Q: A lysine on one of the target's strands meets both chains of the starting antibody Fv. What are the molecules?

The target, a Cupin 2 conserved barrel domain protein from Betaproteobacteria: MTLLKFFLIAFVLVLPQHGHADDSRKHYYTDIPGIEANVLIKTTTSWNGAKLPSYGEGQPEITIIRYRFAPGASIPMHMHPVINAGVLLQGELHIFTKTGEKISLKAGEPLVELFKEWHYGSNPGVEPVDLIVVYAGTVGTPLTIREK

The starting design: VH: QVQLQQSDAELVKPGASVKISCKASGYTSTRIEEHWAKQKPEQGLEWIGYIQPSRGTTKYNEKFKGKATLTADKSSSTAYMQLNSLTSEDSAVYFCKRYLASHWGQGTTLTVSS VL: DIQMTQSPASLSVSVGETVTITCRASENIRNEVAWYQQKQGKSPQLLVYASNHLLDGVPSRFSGSGSGTQYSLKINSLQSEDFGSYYCQHDLSDISTFGGGTRLEIK

A model of the two together, with the target as the first chain:
């Protein structure tokens, strides 16, 4: 005669631990009336998808430059040994790499520029380009190295 | 570096639709235009259009408006081209490519046969 | 839209010759021109971008030139591996166009 044994398994519901998740709105003050914030870019990569380096050692030196490119103007092939990013205020900027990649940057758009990769920039349009660039460098490191 | 991998060749009947995929790997970015081109056997290249995934903008060659629809899935780094109302004139190899860059997909052969 | 007229449509030449292929745009395209080589059954390969910038790894016998509405690809001292099809492309505006192509054949 086989005895069937029934046992009750108490099922304990584990509720999520009560705590605050990070509210990213507080980092941008969008929880405060009268303040608006639009993230233009948040990235670990430059515009072609290459991973940005770690921040360097040494005394930081921030340089902010406003560039204006007349229609048809271009910058020769160069590279940046420092992390740099910018925002295009006016016009359209075309940037090419030696591997044949291109970005067409339109007014209002951010740019996280290539780090230690050769590139060439031009204004092919009929409007001037107006661009602000922030270079996050260190004392003694040049912002730009031109190709010979 | 970037690599573009397209979906396999398709054999379809007239009047059908197809959706060709182009997956980017390596250095990927939603900020670079993904372009499409058509090439019939023994013929030249024909530009179809582009999509820029982060802007969500598309531009088309007038000849392909209504024929082709370009979309992208940013999370998978994959661009798509849908071709509708297929006829024998749509039989071709279709390429995806980064802008003017060297990075072309391997091509997808479409055969429309009754 | 900007039209690209490429010439010649075909060219029969011998190894060692110099070849010039031209593209004429219907408007000023401000050096936004690329040149591609395509071998039969293969995807096109970039040779020159931005009118005159040679892609790394492309032999120096290739060169691009031009401005405004007229652009050229030159191949000095042609080699046996240079036979195939060549295309120009512009992308100055948000609309792009390929040239009609040039088939380069052995004489």
């Amino acid at each position: 005669m086989t005895l069937l044994k029934f046992f009750l398994i108490a099922f304990v519901l584990v509720l999520p631990q009560h705590g605050h998740a990070d509210d990213s709105r507080k980092h941008y003050y969008t929880d405060i009336p009268g303040i608006e914030a639009n993230v233009l870019i948040k990235t670990t990569t430059s515009w072609n998808g290459a991973k940005l380096p770690s921040y360097g050692e040494g005394q930081p030196e921030i340089t902010i430059i406003r560039y204006r490119f007349a229609p048809g103007a271009s910058i020769p092939m160069h590279m940046h040994p420092v992390i740099n990013a910018g925002v295009l205020l006016q016009g359209e900027l075309h940037i090419f790499t030696k591997t044949g990649e291109k970005i067409s940057l339109k007014a209002g758009e951010p740019l996280v520029e290539l780090f230690k990769e050769w590139h060439y920039g031009s204004n092919p349009g009929v409007e001037p380009v107006d661009l602000i660039v922030v270079y996050a460098g260190t004392v003694g490191t040049p912002l730009t190295i031109r190709e010979k | 570096q970037v690599q573009l991998q397209q979906s396999d060749a398709e054999l379809v009947k007239p009047g059908a639709s197809v959706k060709i995929s182009c997956k980017a790997s390596g250095y990927t970015s939603t900020r670079i235009e993904e372009h499409w081109a058509k090439q019939k056997p023994e013929q030249g290249l024909e530009w179809i259009g582009y999509i820029q995934p982060s802007r969500g903008t598309t531009k088309y060659n007038e000849k392909f408006k209504g024929k082709a629809t370009l979309t992208a899935d940013k999370s998978s780094s994959t661009a798509y081209m849908q071709l509708n109302s297929l006829t024998s004139e749509d039989s071709a190899v279709y390429f995806c490519k980064r802008y003017l860059a060297s990075h072309w997909g391997q091509g997808t052969t479409l055969t429309v046969s009754s | 839209d900007i039209q690209m007229t490429q010439s010649p449509a075909s060219l029969s030449v011998s190894v060692g010759e110099t070849v010039t292929i031209t593209c004429r745009a219907s408007e000023n395209i401000r050096n936004e021109v690329a040149w591609y080589q395509q071998k039969q059954g293969k995807s096109p390969q970039l040779l020159v971008y931005a009118s005159n910038h040679l892609l790394d790894g492309v032999p120096s016998r290739f060169s691009g030139s031009g401005s405004g509405t007229q652009y050229s690809l030159k191949i000095n001292s042609l080699q046996s591996e240079d036979f195939g099809s060549y295309y120009c492309q512009h992308d100055l505006s948000d609309i792009s166009t390929f040239g009609g192509g040039t088939r380069l054949e052995i004489k």

A: That lysine is Lys102. Numbering is sequential along each chain, not an antibody scheme, and residues without a heavy-chain or light-chain label are the target's. All structures and outcomes here are predictions, with no affinity measurements behind them.

Q: The first candidate is heavy-chain S29Y+R31H with light-chain D94W. The serine and arginine hydrogen-bond to the backbones of Trp47 and Pro110 respectively, and the aspartate pairs with Lys106. What happens?

A: This is expected to reduce affinity sharply. No reliable pose emerges, so the loss cannot be traced to any one of the new rings.

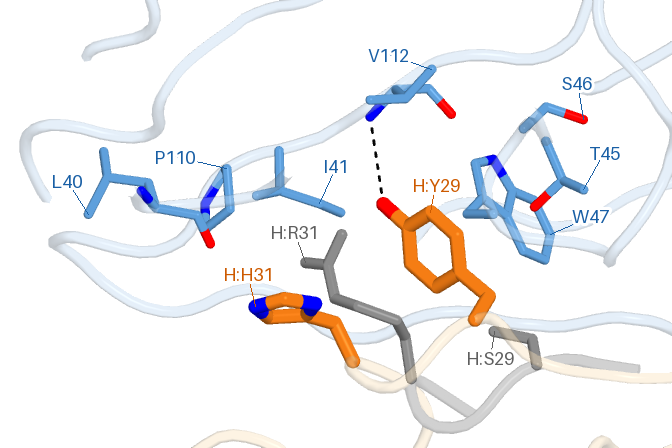
Heavy-chain S29Y+R31H near Ile41, Trp47 and Pro110, with old side chains gray, new ones orange and target residues blue. Throughout, dashed lines are the polar contacts of just the one model drawn; only those that persist from model to model count as bonds in the text.

Q: What about light-chain S93N, where the serine makes no lasting contact?

A: Predicted affinity is essentially unchanged. The asparagine finds no steady partner either, and the starting design stays the current lead.

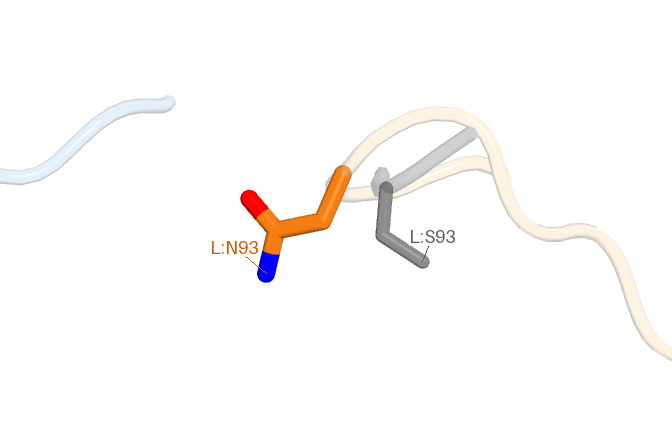
Light-chain S93N, with no target residue close enough to draw.

Q: Next is heavy-chain Y27K with light-chain A50V. The tyrosine rests on Gly49 and Ala50, while the alanine grazes Tyr120.

A: The pair is expected to enhance affinity and becomes the current lead. The lysine lies along Asn48, Gly49 and Ala50 and forms salt bridges with Glu101 and Glu117. The valine meets Phe96 and Tyr120. Charge pairing and fuller hydrophobic packing could both contribute.

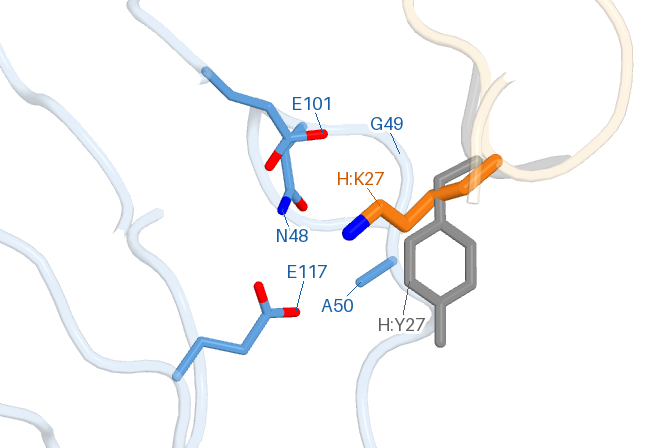
Heavy-chain Y27K beside Asn48, Gly49, Ala50, Glu101 and Glu117.

Q: And heavy-chain Y99M with light-chain Y49A+D91P? The heavy-chain tyrosine contacts Phe96 and Lys102, the light-chain tyrosine holds Thr97 and Lys98, and the aspartate pairs with Lys102.

A: These are expected to reduce affinity greatly, so the current lead stands. The pose is too uncertain to read, though losing aromatic rings and a charge partner together is a plausible cause.

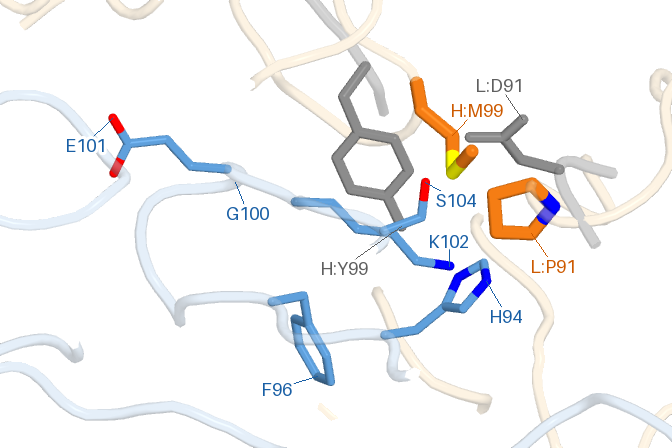
Heavy-chain Y99M and light-chain D91P around Phe96 and Lys102.

Q: Light-chain His53 only brushes Met77. What does H53W do?

A: It is expected to enhance affinity and is carried forward. The tryptophan packs against Met77 and Tyr120, while light-chain Val50 gives up its Tyr120 contact. This mutation comes alone, so the gain is its own, probably because the larger ring covers hydrophobic surface that histidine hardly reaches.

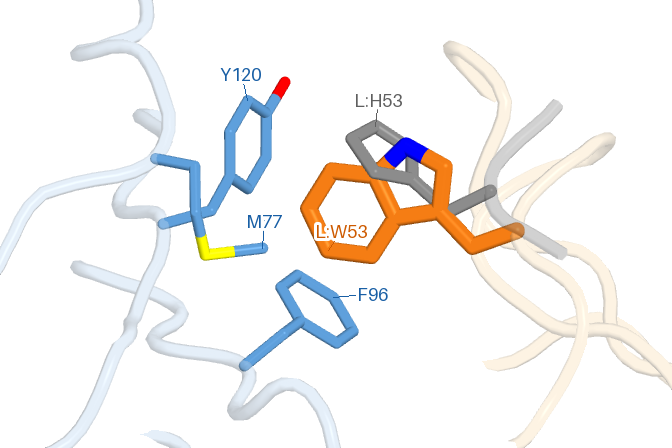
Light-chain H53W with Met77, Phe96 and Tyr120.

Q: How about heavy-chain L100S with light-chain W53N? The leucine sits against Phe96 and Lys102, the tryptophan against Met77 and Tyr120.

A: Expect reduced affinity; neither is kept. The serine reaches only Gly100, and the asparagine has no stable contact. Small polar groups seem poor substitutes for this hydrophobic packing.

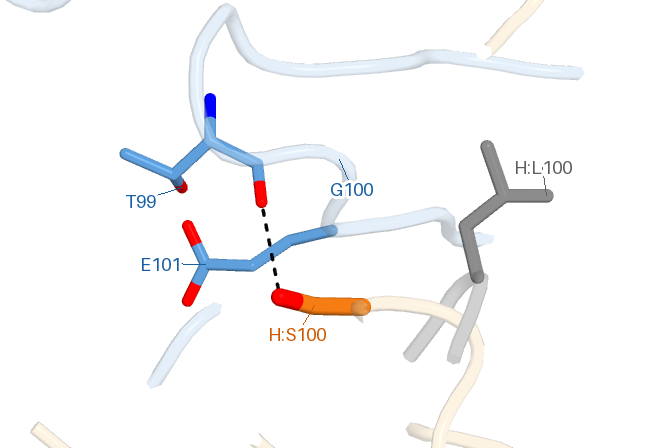
Heavy-chain L100S near Thr99, Gly100 and Glu101, with the old binder laid onto the new pose.

Q: Consider heavy-chain S102H with light-chain E32M. The serine skims Thr99 and Gly100. The glutamate hydrogen-bonds to His94, touches Phe96 and pairs with Lys102.

A: The candidate is expected to reduce affinity substantially and is dropped. The histidine makes no steady contact. Methionine packs on Phe96 and Pro124 but cannot replace the glutamate's polar bonds, which may explain much of the loss.

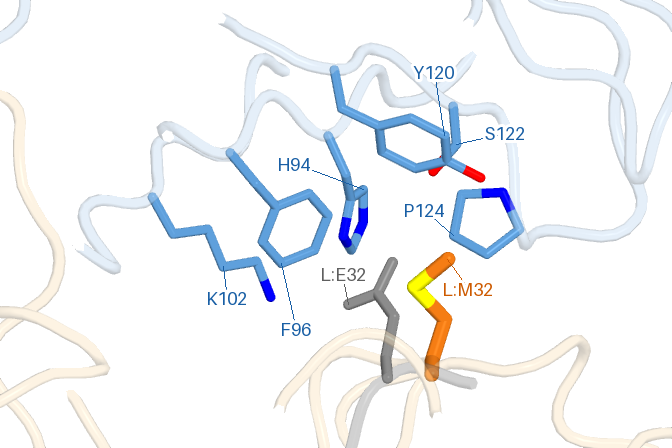
Light-chain E32M among His94, Phe96, Lys102 and Pro124.

Q: What of heavy-chain S29K+L100M with light-chain Y49A? The serine bonds to Trp47's backbone, the leucine meets Phe96 and Lys102, and the tyrosine bonds to the backbone of Thr97 and Lys98.

A: A steep reduction in affinity is expected, with no dependable pose, and the current lead remains. Removing the tyrosine is again a suspect, but so are the accompanying mutations.

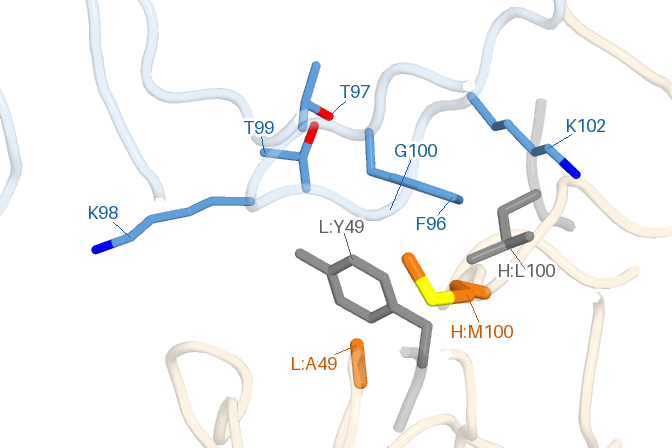
Light-chain Y49A and heavy-chain L100M near Phe96, Thr97, Lys98 and Lys102.

Q: Now heavy-chain R31Q+Q52K with light-chain S93N. The arginine bonds to Pro110's backbone, the glutamine scarcely reaches Glu109, and the serine has no regular partner.

A: Together they are expected to enhance affinity, and all join the current lead. Heavy-chain Gln31 packs on Ile41 and Trp47. Heavy-chain Lys52 takes over from heavy-chain Arg55 in pairing with Glu109 and bonding to Ser104's backbone, while heavy-chain Glu33 gains a salt bridge to Lys106. Light-chain Asn93 makes a backbone hydrogen bond with Glu92. Since S93N alone made no difference earlier, the heavy-chain mutations are the likelier source.

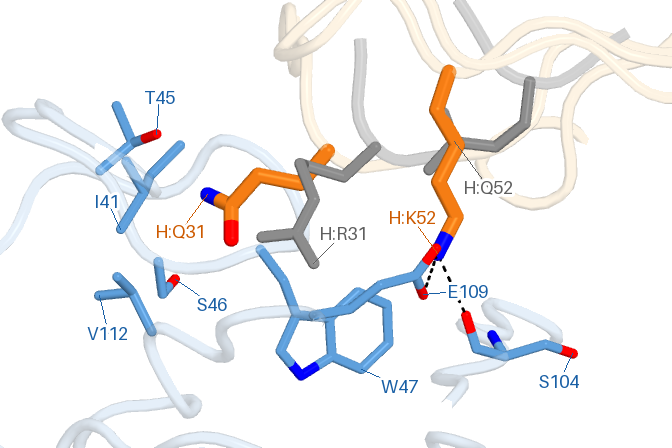
Heavy-chain R31Q+Q52K with Ile41, Trp47, Ser104 and Glu109.

Q: And heavy-chain R55M with light-chain Y49N+N93H? The arginine now just grazes Val39 and Leu40. The tyrosine packs on Phe96 and bonds to the backbone of Thr97, Lys98 and Gly100, and the asparagine bonds with Glu92.

A: This set is expected to reduce affinity severely and is discarded. Methionine finds Pro110 and histidine finds Gly125, but light-chain Asn49 retains only Phe96. It is probably too short to make the tyrosine's backbone bonds.

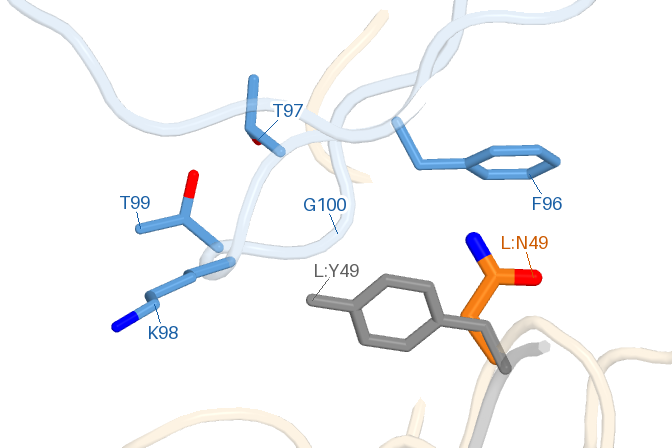
Light-chain Y49N beside Phe96, Thr97, Lys98 and Gly100.

Q: Take heavy-chain Y99Q with light-chain L92V+I95H. The tyrosine lies on Lys102 and shares a backbone bond with it, the leucine touches Pro124 and Gly125, and the isoleucine has no steady contact.

A: Enhanced affinity is expected, making this the current lead. The glutamine stays against Lys102 and hydrogen-bonds to both the backbone and side chain of Ser104. The valine keeps Pro124, and the histidine remains unengaged. Heavy-chain Tyr50 also gains a bond to Lys106, and light-chain Glu32 regains its Lys102 salt bridge. Glutamine's amide plausibly suits this polar strand, though its share is not isolated.

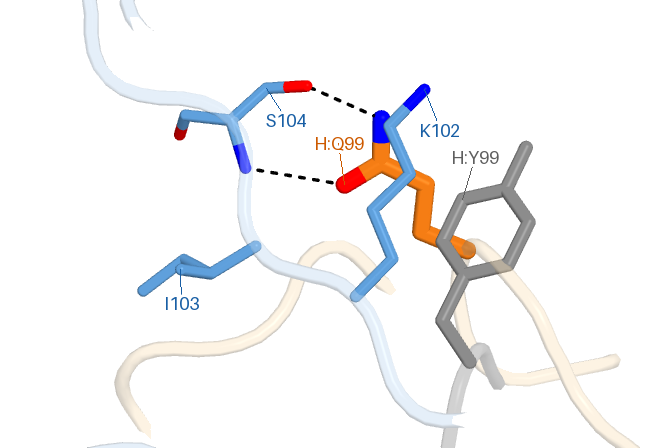
Heavy-chain Y99Q along Lys102, Ile103 and Ser104.

Q: What about heavy-chain K27S with light-chain D91Q? The lysine lines Asn48 through Ala50 and pairs with Glu101, while the aspartate pairs with Lys102.

A: They are expected to reduce affinity, and the current lead holds. Serine touches only Gly49. Glutamine hydrogen-bonds to Lys102 but carries no charge, so the lost salt bridges are a likely reason.

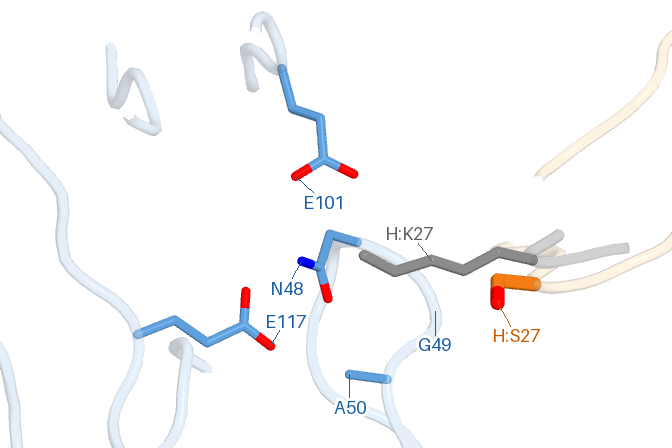
Heavy-chain K27S near Asn48, Gly49, Ala50 and Glu101.

Q: Then comes heavy-chain I32Q+S54I with light-chain D91E. The isoleucine rests on Trp47, the serine is marginally in reach of Ile41, and the aspartate pairs with Lys102.

A: Affinity is expected to stay about level, so none is adopted. The glutamine keeps Trp47 and bonds to Lys102's backbone, the new isoleucine packs on Ile41, and the glutamate preserves the salt bridge. However, light-chain Glu32 loses its own bridge to Lys102, so gains and losses may cancel.

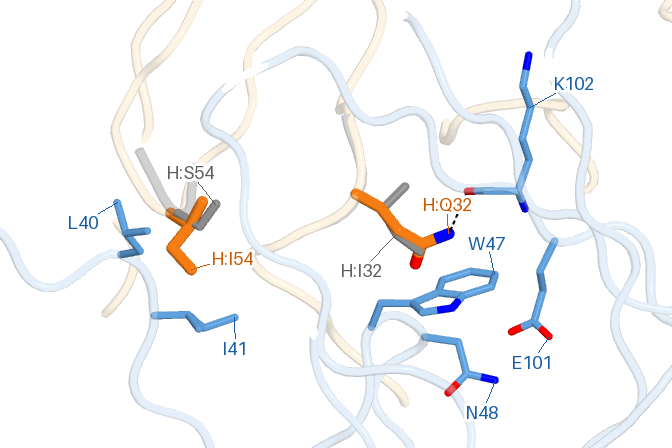
Heavy-chain I32Q+S54I around Ile41, Trp47 and Lys102.

Q: Light-chain Arg30 touches Gly72 and Pro124 and bonds to the proline's backbone. How does R30N fare?

A: Little change in affinity is predicted, and the arginine stays. Asparagine keeps only the Pro124 packing, suggesting that the arginine's other contacts add little.

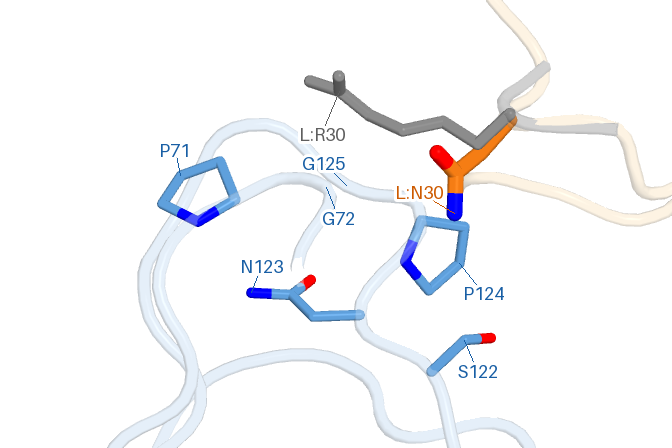
Light-chain R30N near Gly72, Pro124 and Gly125.

Q: And heavy-chain I32F with light-chain L55N? The isoleucine contacts Trp47, the leucine Thr99.

A: This pair is expected to reduce affinity and is set aside. Phenylalanine meets Trp47 and Asn48, but asparagine hardly reaches Thr99, and heavy-chain Leu100 loses Gly100 and Lys102. Looser packing there may outweigh what the ring adds.

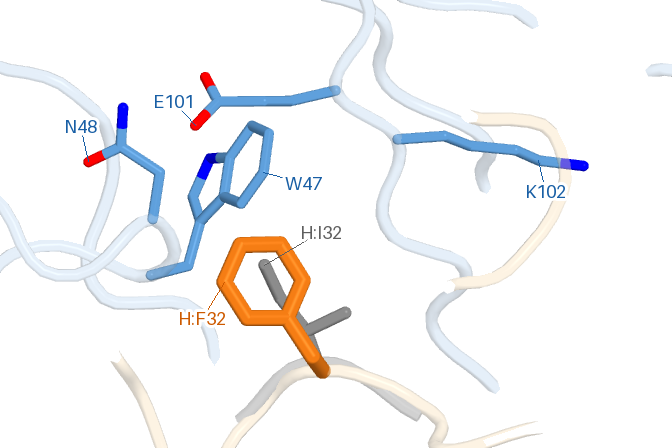
Heavy-chain I32F beside Trp47 and Asn48.

Q: What follows from light-chain R30L+E32F? The arginine contacts Gly72 and Pro124. The glutamate hydrogen-bonds to His94 and Ser122 and pairs with Lys102.

A: A large reduction in affinity is expected, so the current lead is retained. Leucine preserves the arginine's packing. Phenylalanine lies against His94, Phe96, Ser122 and Pro124 but supplies none of the glutamate's polar bonds. Given that R30N is tolerated, losing the glutamate is the likelier cause.

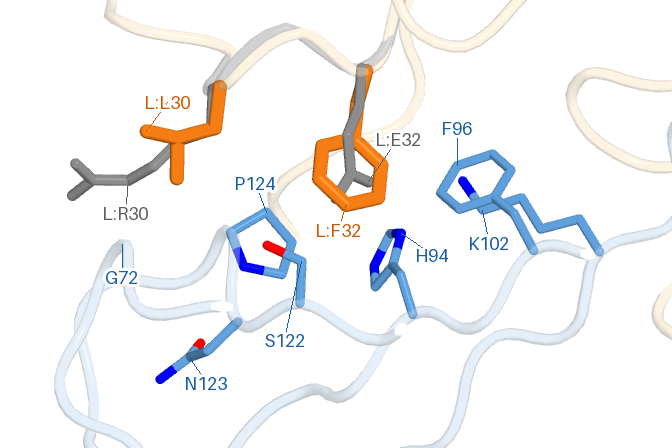
Light-chain R30L+E32F among Gly72, His94, Phe96, Lys102, Ser122 and Pro124.

Q: Which design is best overall?

A: It combines heavy-chain Y27K+R31Q+Q52K+Y99Q with light-chain A50V+H53W+L92V+S93N+I95H. It is expected to enhance affinity greatly over the start, and its interface is modelled with confidence.

Its sequence is: VH: QVQLQQSDAELVKPGASVKISCKASGKTSTQIEEHWAKQKPEQGLEWIGYIKPSRGTTKYNEKFKGKATLTADKSSSTAYMQLNSLTSEDSAVYFCKRQLASHWGQGTTLTVSS VL: DIQMTQSPASLSVSVGETVTITCRASENIRNEVAWYQQKQGKSPQLLVYVSNWLLDGVPSRFSGSGSGTQYSLKINSLQSEDFGSYYCQHDVNDHSTFGGGTRLEIK

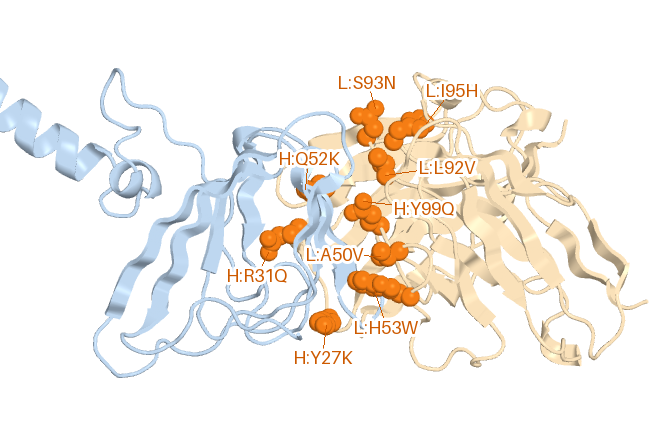
The final complex, with the target pale blue, the binder pale orange and side chains that differ from the start as orange spheres.

Q: What does this target want from a binder?

A: The predictions favor acidic side chains at light-chain 32 and 91, facing Lys102, and lysines at heavy-chain 27 and 52, facing Glu101 and Glu109. Lys106 is met by heavy-chain Glu33 and light-chain Asp94, and Ser104 by heavy-chain Gln99.

They also favor hydrophobic cover: light-chain Trp53 on Met77 and Tyr120, the clearest individual gain, and light-chain Val50 and heavy-chain Leu100 on Phe96. Light-chain Tyr49, although a framework residue, supplies both packing and hydrogen bonds to the target's backbone.

The changes to avoid appear to be shrinking that tyrosine, making light-chain Glu32 hydrophobic, putting bulky residues at heavy-chain 29, removing paired charges, and swapping hydrophobic contacts for small polar groups. These warnings all come from combined mutations, so each remains an inference.